# Mutations in a minibinder against a Frankiaceae GCN5 family acetyltransferase

The target was a GCN5 family acetyltransferase from Frankiaceae.

Target sequence: MKNVITSLDRPANPPWQPLQAEGWKLSDSPELLDRHQVWRWLSLEAAWSRGRSQEAVNTSLDHSLTVGVYDPAGRQRGVARCVTDRVAVGFIDDVYVDADHRGKGVGRWLVCGLLQHRLLRGISQFTLVTEDAHAHYAASGFTPLTKLQRWMQWRRDTGSAYTPDPWAPGSPPSSVS

Starting binder sequence: QEPLTPGEEADINRRQLNRIAELRGEYQRSLARYADALANGSPQEIAKERYMVKVALEHLQYLIARNKRRLAKMAAAR

Predicted complex (target, then binder):
């Protein structure tokens, strides 16, 4: 018999429900987003992005759909962004939770906010990369990729030798022409 | 984004001013740490605390500027 998922088989409450009851909020509002706080987290604290410039952080936020979690006083306590064209591509990046507020479901709330976002409903697959949080993302329904051979990588430090640059300035006029 | 009710606008304004006040306090504390590093710290500690003063000041200035832009947008929408 195939598994039938019913309301009794699903978690009764999301792990962030107690925070919602206390007045915490998830929002995609650019007016609430504290870009400087996001830069402080990513540049000064997060291992994967340490040293990232304010310009780079702001550019990445300009080209992403970003959500934040805010405490009852309105302070931003977490961020996550999705690199997306809103139709085909959804890459979740820069999921960061304030160190003092980890373990309360904020990270899962941010990720679910992106996965269920109204503007991303057309995207059938979201991807992310994690060094050590696999169980965390598995709880939100992520699975490891099983067909890695379908993924191709071009690295700038090695691939440039094999990739002519069509944007390079034109050659000088040739005397042999 | 839907227009805010007057009550929602007032609440947002209060929260923004409170956050700015908190960042002003953080900036002042960073100045105190830098002064202590100048008096008692190594060259590395001095450089670190000088940088953190800059970080705190920039954050404070960012929030002040963001709030001014938000208020200007709301005034223009009337």
């Amino acid at each position: 018999m195939k598994n039938v998922i019913t309301s009794l088989d699903r978690p009764a409450n999301p792990p962030w429900q107690p925070l919602q009851a206390e007045g915490w909020k998830l929002s995609d509002s650019p007016e609430l987003l504290d870009r400087h706080q996001v830069w402080r987290w990513l540049s000064l604290e997060a291992a994967w992005s340490r040293g990232r410039s304010q310009e780079a952080v702001n550019t990445s936020l300009d080209h992403s759909l970003t959500v934040g979690v805010y405490d009852p006083a309105g302070r931003q306590r977490g961020v996550a962004r999705c690199v997306t064209d809103r139709v085909a591509v959804g890459f979740i990046d820069d999921v960061y939770v304030d160190a003092d507020h980890r373990g309360k479901g904020v990270g899962r709330w941010l990720v679910c906010g992106l996965l269920q976002h109204r503007l991303l409903r057309g995207i059938s697959q979201f991807t992310l990369v994690t060094e050590d949080a696999h169980a965390h993302y598995a709880a939100s329904g992520f699975t490891p990729l099983t067909k890695l051979q379908r993924w191709m990588q071009w690295r700038r430090d090695t691939g440039s030798a094999y990739t002519p640059d069509p944007w390079a300035p034109g050659s000088p006029p040739s005397s042999v022409s | 984004q839907e227009p805010l009710t007057p009550g929602e606008e007032a609440d947002i304004n209060r929260r923004q001013l409170n956050r700015i006040a908190e960042l002003r306090g953080e900036y002042q504390r960073s100045l105190a740490r830098y002064a202590d590093a100048l008096a008692n710290g190594s060259p590395q500690e001095i450089a670190k605390e000088r940088y953190m003063v800059k970080v705190a000041l920039e954050h404070l200035q960012y929030l002040i500027a963001r709030n001014k832009r938000r208020l200007a947008k709301m005034a223009a929408a009337r």

Every structure and every outcome described here was predicted by computation, and none was measured.

## Binder positions near target E31, D34 and R75

The starting binder served as the first parent sequence, the best design so far, from which each mutant was made and against which it was judged. The first mutation, R19E in helix 1, replaced an arginine that only grazed target D34 and R75. It was predicted to destabilize the complex severely. The glutamate found no lasting partner, and the binder sat differently on the target. A negative charge near target D34 may have been unfavorable, although the shifted pose made a local explanation uncertain.

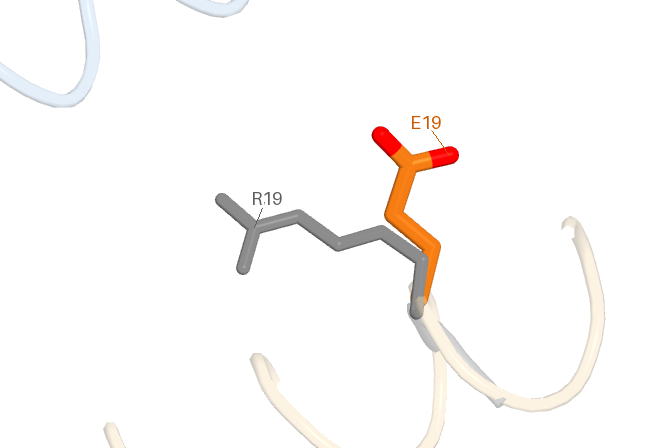
Binder mutation R19E, with the old binder laid onto the new pose, the old side chain gray and the new one orange; target residues, blue in the close-ups, are too distant to be drawn here. Only one of the repeated predictions is pictured each time, with dashes for its possible hydrogen bonds; the text goes by what most predictions agree on, which may be fewer bonds.

The next mutant combined L23V in helix 1 with R70F in helix 2. Binder L23 had made no persistent contact with the target, and binder R70 had brushed target E31. By the model, this mutant was more likely to bind, and it became the parent sequence. Binder F70 packed against target E31, while binder I12 gained contact with target L32, and binder R15 with target L32 and G74. Binder H59 stopped packing against target R40. The phenyl ring plausibly offered a better surface for the aliphatic part of target E31, but neither mutation was tested alone, so the credit could not be divided.

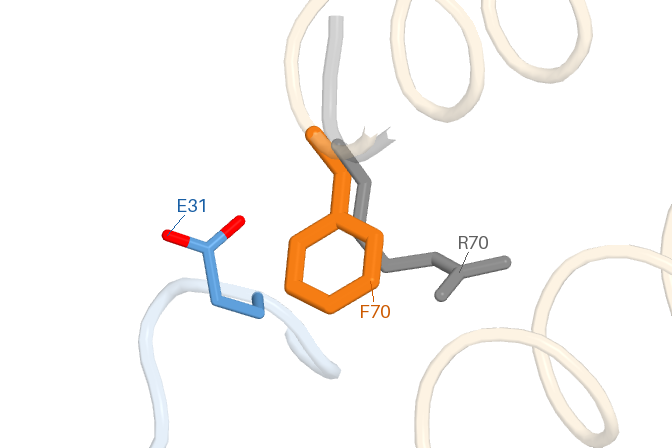
Binder mutation R70F, shown with target E31.

## Helix 2 along target E31 to R40, and a site outside the interface

H59R replaced a helix 2 histidine that hydrogen-bonded to target D34 and R40 and lay against target D34, H36 and Q37, where a loop leads into a helix. The model rated the mutant far less likely to bind. It could not place the binder with confidence, so no new contacts could be assigned. A compact imidazole can both donate and accept hydrogen bonds, which probably suited a site between an acidic and a basic residue. Arginine is longer and would have brought positive charge close to target R40.

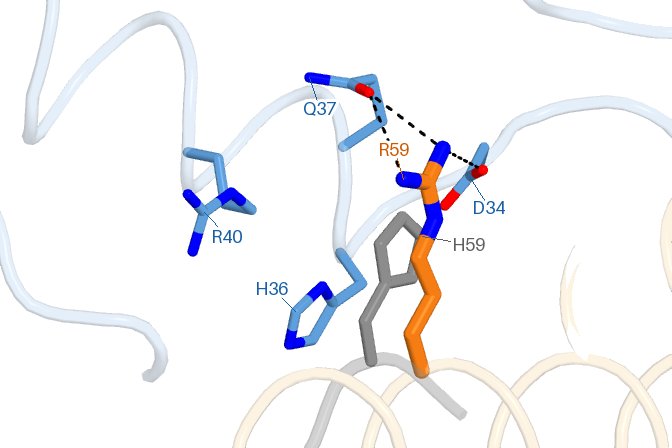
Binder mutation H59R, shown with target D34, H36, Q37 and R40.

Y62D and R66H were introduced together, farther along helix 2. Binder Y62 had rested on target D34, R35 and H36 and hydrogen-bonded to the backbone of target L33 and R35. Binder R66 had bonded to the backbone of target L32 and L33. A large destabilization of the complex was predicted. Binder D62 lacked the tyrosine's contacts and put a carboxylate near that of target D34, while binder H66 bonded to the backbone of target E31. Lost packing and charge repulsion were both likely contributors, though the share of each mutation was unresolved.

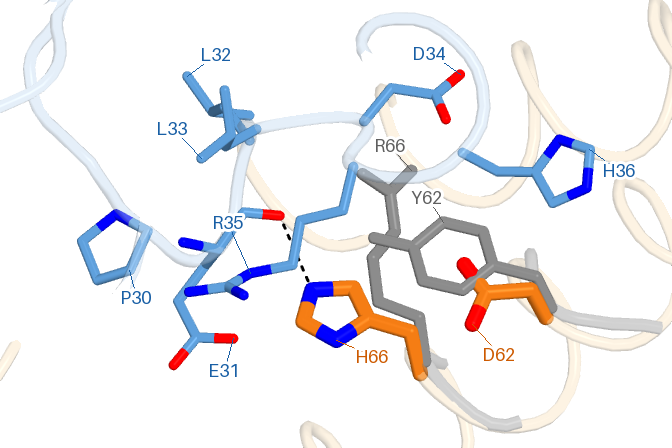
Binder mutations Y62D and R66H, shown with the target segment from P30 to H36.

A32R altered a helix 1 alanine that had no regular contact with the target. The predicted stability of the complex was essentially unchanged, and the parent sequence was retained. The arginine also failed to engage the target, suggesting that size and charge mattered little at this site.

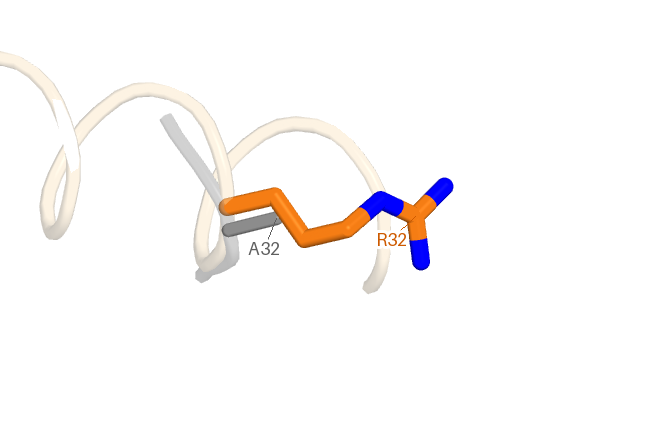
Binder mutation A32R, with no target residue near enough to be drawn.

In K73R, the mutated helix 2 lysine had formed a salt bridge with target E31. This mutant was about as likely to bind as the parent sequence, by the model, and was not carried forward. The arginine kept the salt bridge, and binder H59 resumed packing against target R40. Either positive side chain appeared able to serve this loop glutamate.

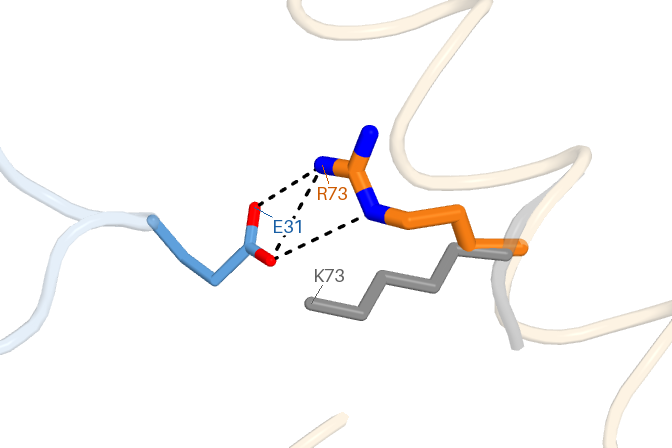
Binder mutation K73R, shown with target E31.

Y62T, made on its own, removed the ring that covered target D34, R35 and H36, along with the hydrogen bonds to the backbone of target L33 and R35. The mutation was predicted to destabilize the complex greatly. Binder T62 touched only target H36, and a salt bridge gained between binder E22 and target R75 did not make up the difference. Threonine also has a hydroxyl, but it was presumably too short to reach the target backbone or to supply the tyrosine's broad surface.

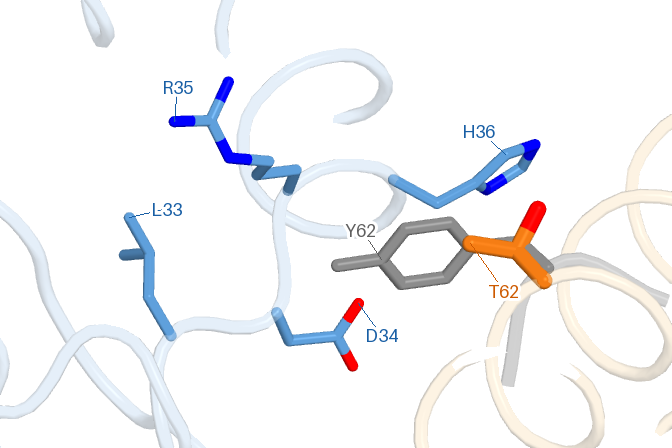
Binder mutation Y62T, shown with target L33, D34, R35 and H36.

## The target loops around L32 and G74

One mutant paired R19F with R66G. In the parent sequence, binder R19 now formed a salt bridge with target D34 and a hydrogen bond with target Q37, while pressing against the similarly charged target R75. Binder R66 held the backbone of target L32 and L33. Binding became much less likely, by the model, and no reliable arrangement of the complex emerged. The rigid ring may have fitted poorly at binder position 19, or glycine may have weakened helix 2 while removing its bonds to the loop. The two effects could not be separated.

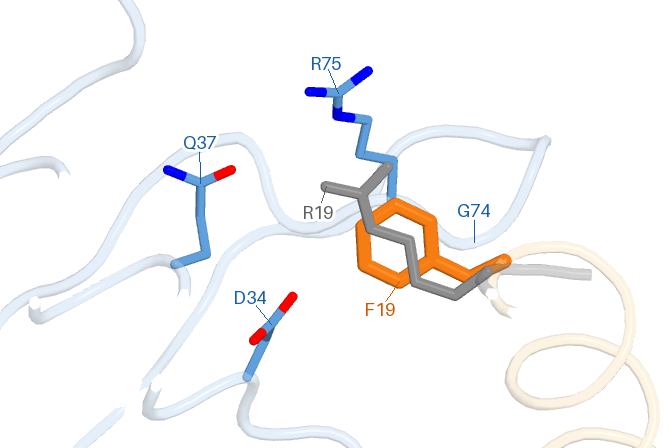
Binder mutation R19F, shown with target D34, Q37, G74 and R75.

R66F changed only the arginine that bonded to the backbone of target L32 and L33. It was predicted neither to stabilize nor to destabilize the complex appreciably, and the parent sequence stayed the same. Binder F66 leaned on target E31. Binder R19 also rearranged, giving up its salt bridge to target D34, its bond to target Q37 and its closeness to the charge of target R75. It instead packed against target D34 and bonded to the backbone of target L32 and G74. The hydrogen bonds of binder R66 thus seemed dispensable when other contacts took their place.

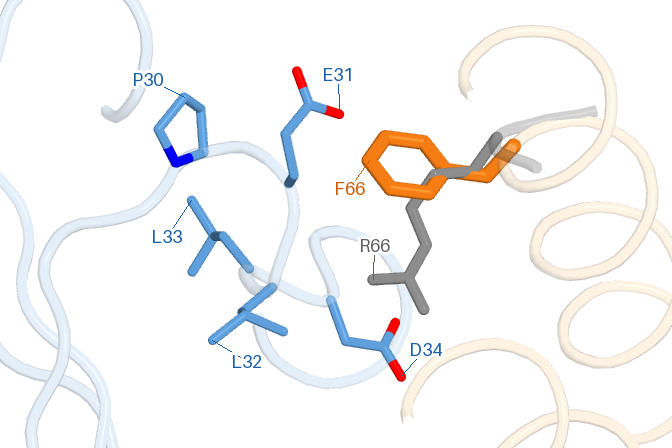
Binder mutation R66F, shown with the target segment from P30 to D34.

R15N and K73H were tested as a pair. Binder R15, in helix 1, had lain against target L32 and G74, near the positive charge of target K25, and binder K73 had formed a salt bridge with target E31. The modelled likelihood of binding hardly moved, and neither mutation was kept. Binder N15 contacted target A73 and G74 and bonded to the backbone of the former, whereas binder H73 scarcely reached target E31. Binder R19 lost its salt bridge to target D34, and binder R66 its bond to target L33. Gains and losses may have cancelled, or both may have been small.

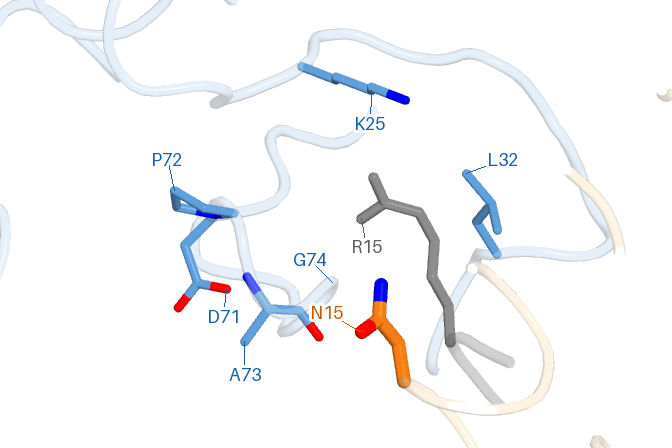
Binder mutation R15N, shown with target K25, L32 and D71 to G74.

Another mutant carried R15F and L63Y. These replaced the arginine lying on target L32 and G74 and a helix 2 leucine in marginal contact with target D34. Together they were predicted to destabilize the complex strongly. Binder F15 packed against target L32, A73 and G74, binder Y63 bonded to target D34 and packed against it and target H36, and binder E22 gained a salt bridge with target R75. However, binder V55 lost contact with target W39 and R40, and binder E58 with target H36. The added bulk may have lifted part of helix 2 off the target helix, although neither mutation could be blamed individually.

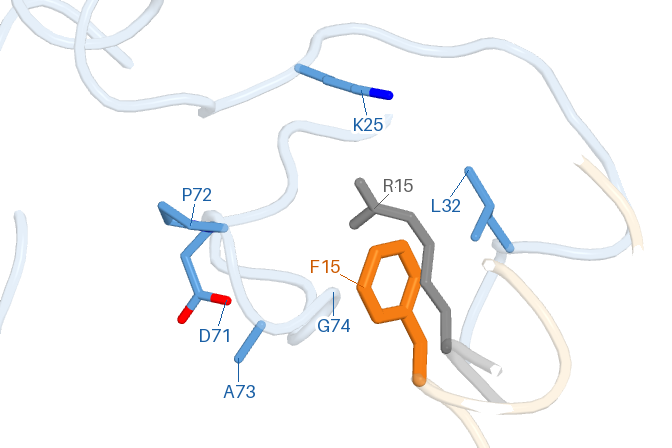
Binder mutation R15F, shown with target K25, L32 and D71 to G74.

## The surface around target D34, Q37 and R75

R19A truncated the arginine that linked target D34 and Q37 while lying against the positive target R75. The mutation was predicted to stabilize the complex and was incorporated into the parent sequence. Binder A19 made no sustained contact itself, but binder E22 now packed against target R75 and formed a salt bridge with it, despite approaching the negative target D71. Binder E58 lost its hydrogen bond to target Q54. A small, neutral residue probably relieved crowding and repulsion at target R75 without placing an acid near target D34, as R19E would have done.

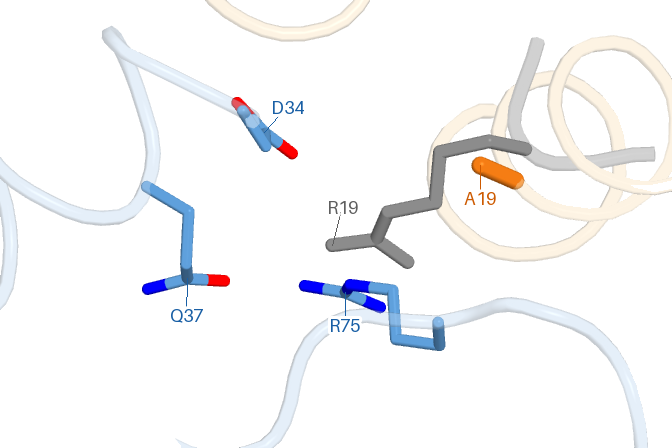
Binder mutation R19A, shown with target D34, Q37 and R75.

L63K put a lysine in place of the helix 2 leucine that skimmed target D34. By the model, the resulting mutant was far less likely to bind. Binder K63 did form a salt bridge with target D34, binder E58 regained its bond to target Q54, and binder E22 was no longer close to target D71. Against this, binder N18 lost a bond to the backbone of target A73, and binder H59 no longer packed against target R40. These changes did not readily explain so large an effect, though the cost of partly burying a charge may have contributed.

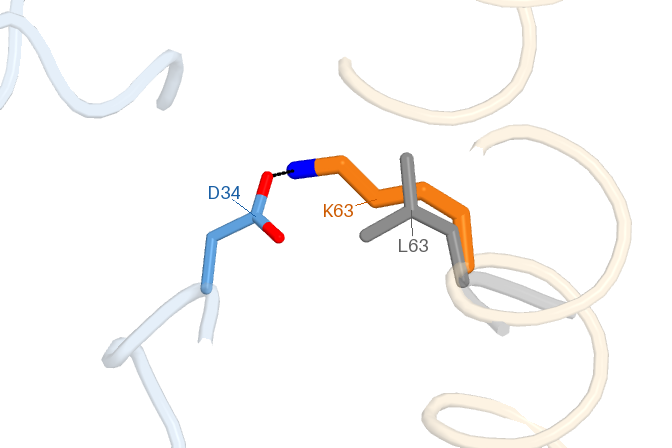
Binder mutation L63K, shown with target D34.

A19T enlarged the helix 1 alanine, which had no stable partner on the target. Stabilization of the complex was predicted, and this mutant became the parent sequence. Binder T19 packed against target R75, while binder E58 lost its packing with target H36. Threonine appeared large enough to reach target R75, yet it avoided the charge of arginine or glutamate and the bulk of phenylalanine.

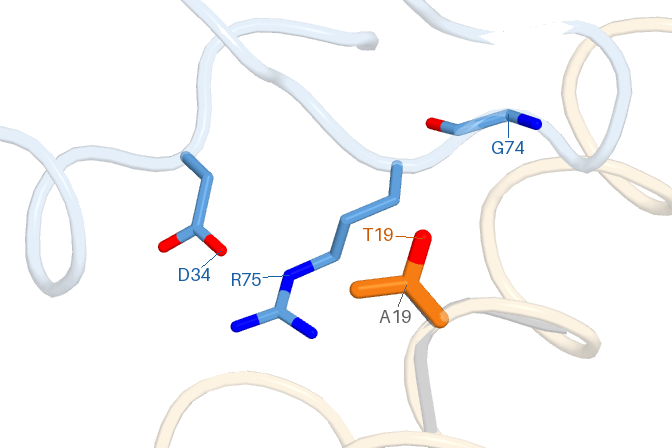
Binder mutation A19T, shown with target D34, G74 and R75.

H59L replaced the histidine that hydrogen-bonded to target D34 and R40 and nestled among these residues and target H36 and Q37. The model found this mutant much less likely to bind and gave no trustworthy placement for it. Leucine is close to histidine in size, but its side chain cannot form hydrogen bonds. Taken with H59R, this suggested that the site needed both a compact shape and suitable polar groups.

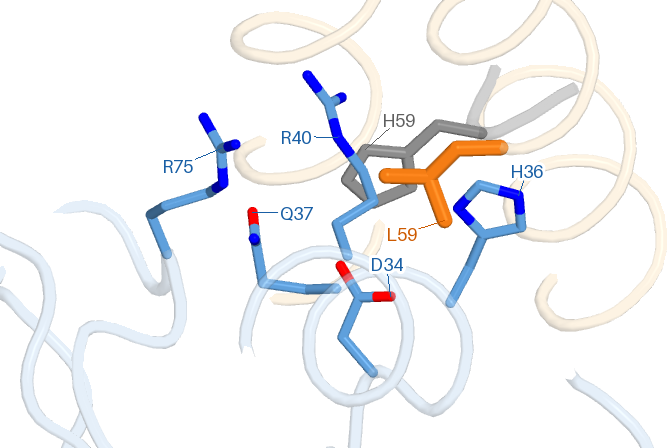
Binder mutation H59L, with the mutant laid onto the parent's pose and shown with target D34, H36, Q37, R40 and R75.

## The interface as a whole

The best design differed from the starting binder by R19T, L23V and R70F. It was far more likely to bind than the start, by the model, and its interface was predicted with confidence.

Final binder sequence: QEPLTPGEEADINRRQLNTIAEVRGEYQRSLARYADALANGSPQEIAKERYMVKVALEHLQYLIARNKRFLAKMAAAR

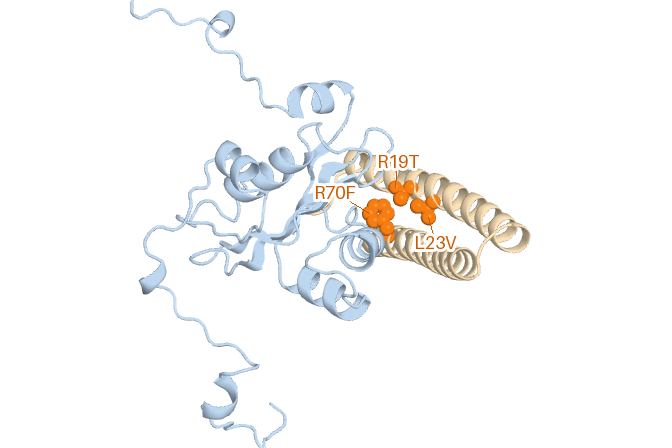
The whole final complex, with the target pale blue, the binder pale orange and the side chains that differ from the start as orange spheres.

The predictions favored a binder anchored by H59 and Y62 on the target stretch from L33 to R40. The histidine bridged target D34 and R40, and the tyrosine combined broad packing with hydrogen bonds to the target backbone. Every mutant that altered either was predicted to destabilize the complex greatly. Toward one end of helix 2, binder Y51 and V55, which were never mutated, covered the target patch of W39, R40 and L44. Toward the other, binder F70, favored in combination with V23, packed against target E31. This end was more tolerant, accepting arginine or phenylalanine at binder position 66 and lysine or arginine at 73.

On helix 1, the predictions favored a small, uncharged residue at binder position 19, with threonine ahead of alanine, leaving target R75 free to pair with binder E22 and E26. They disfavored a charge at binder position 19, especially a negative one, a short side chain at 62 and lysine at 63, as well as the pairs R19F with R66G and R15F with L63Y. Added contacts to target D34 brought no predicted benefit when established contacts elsewhere were lost.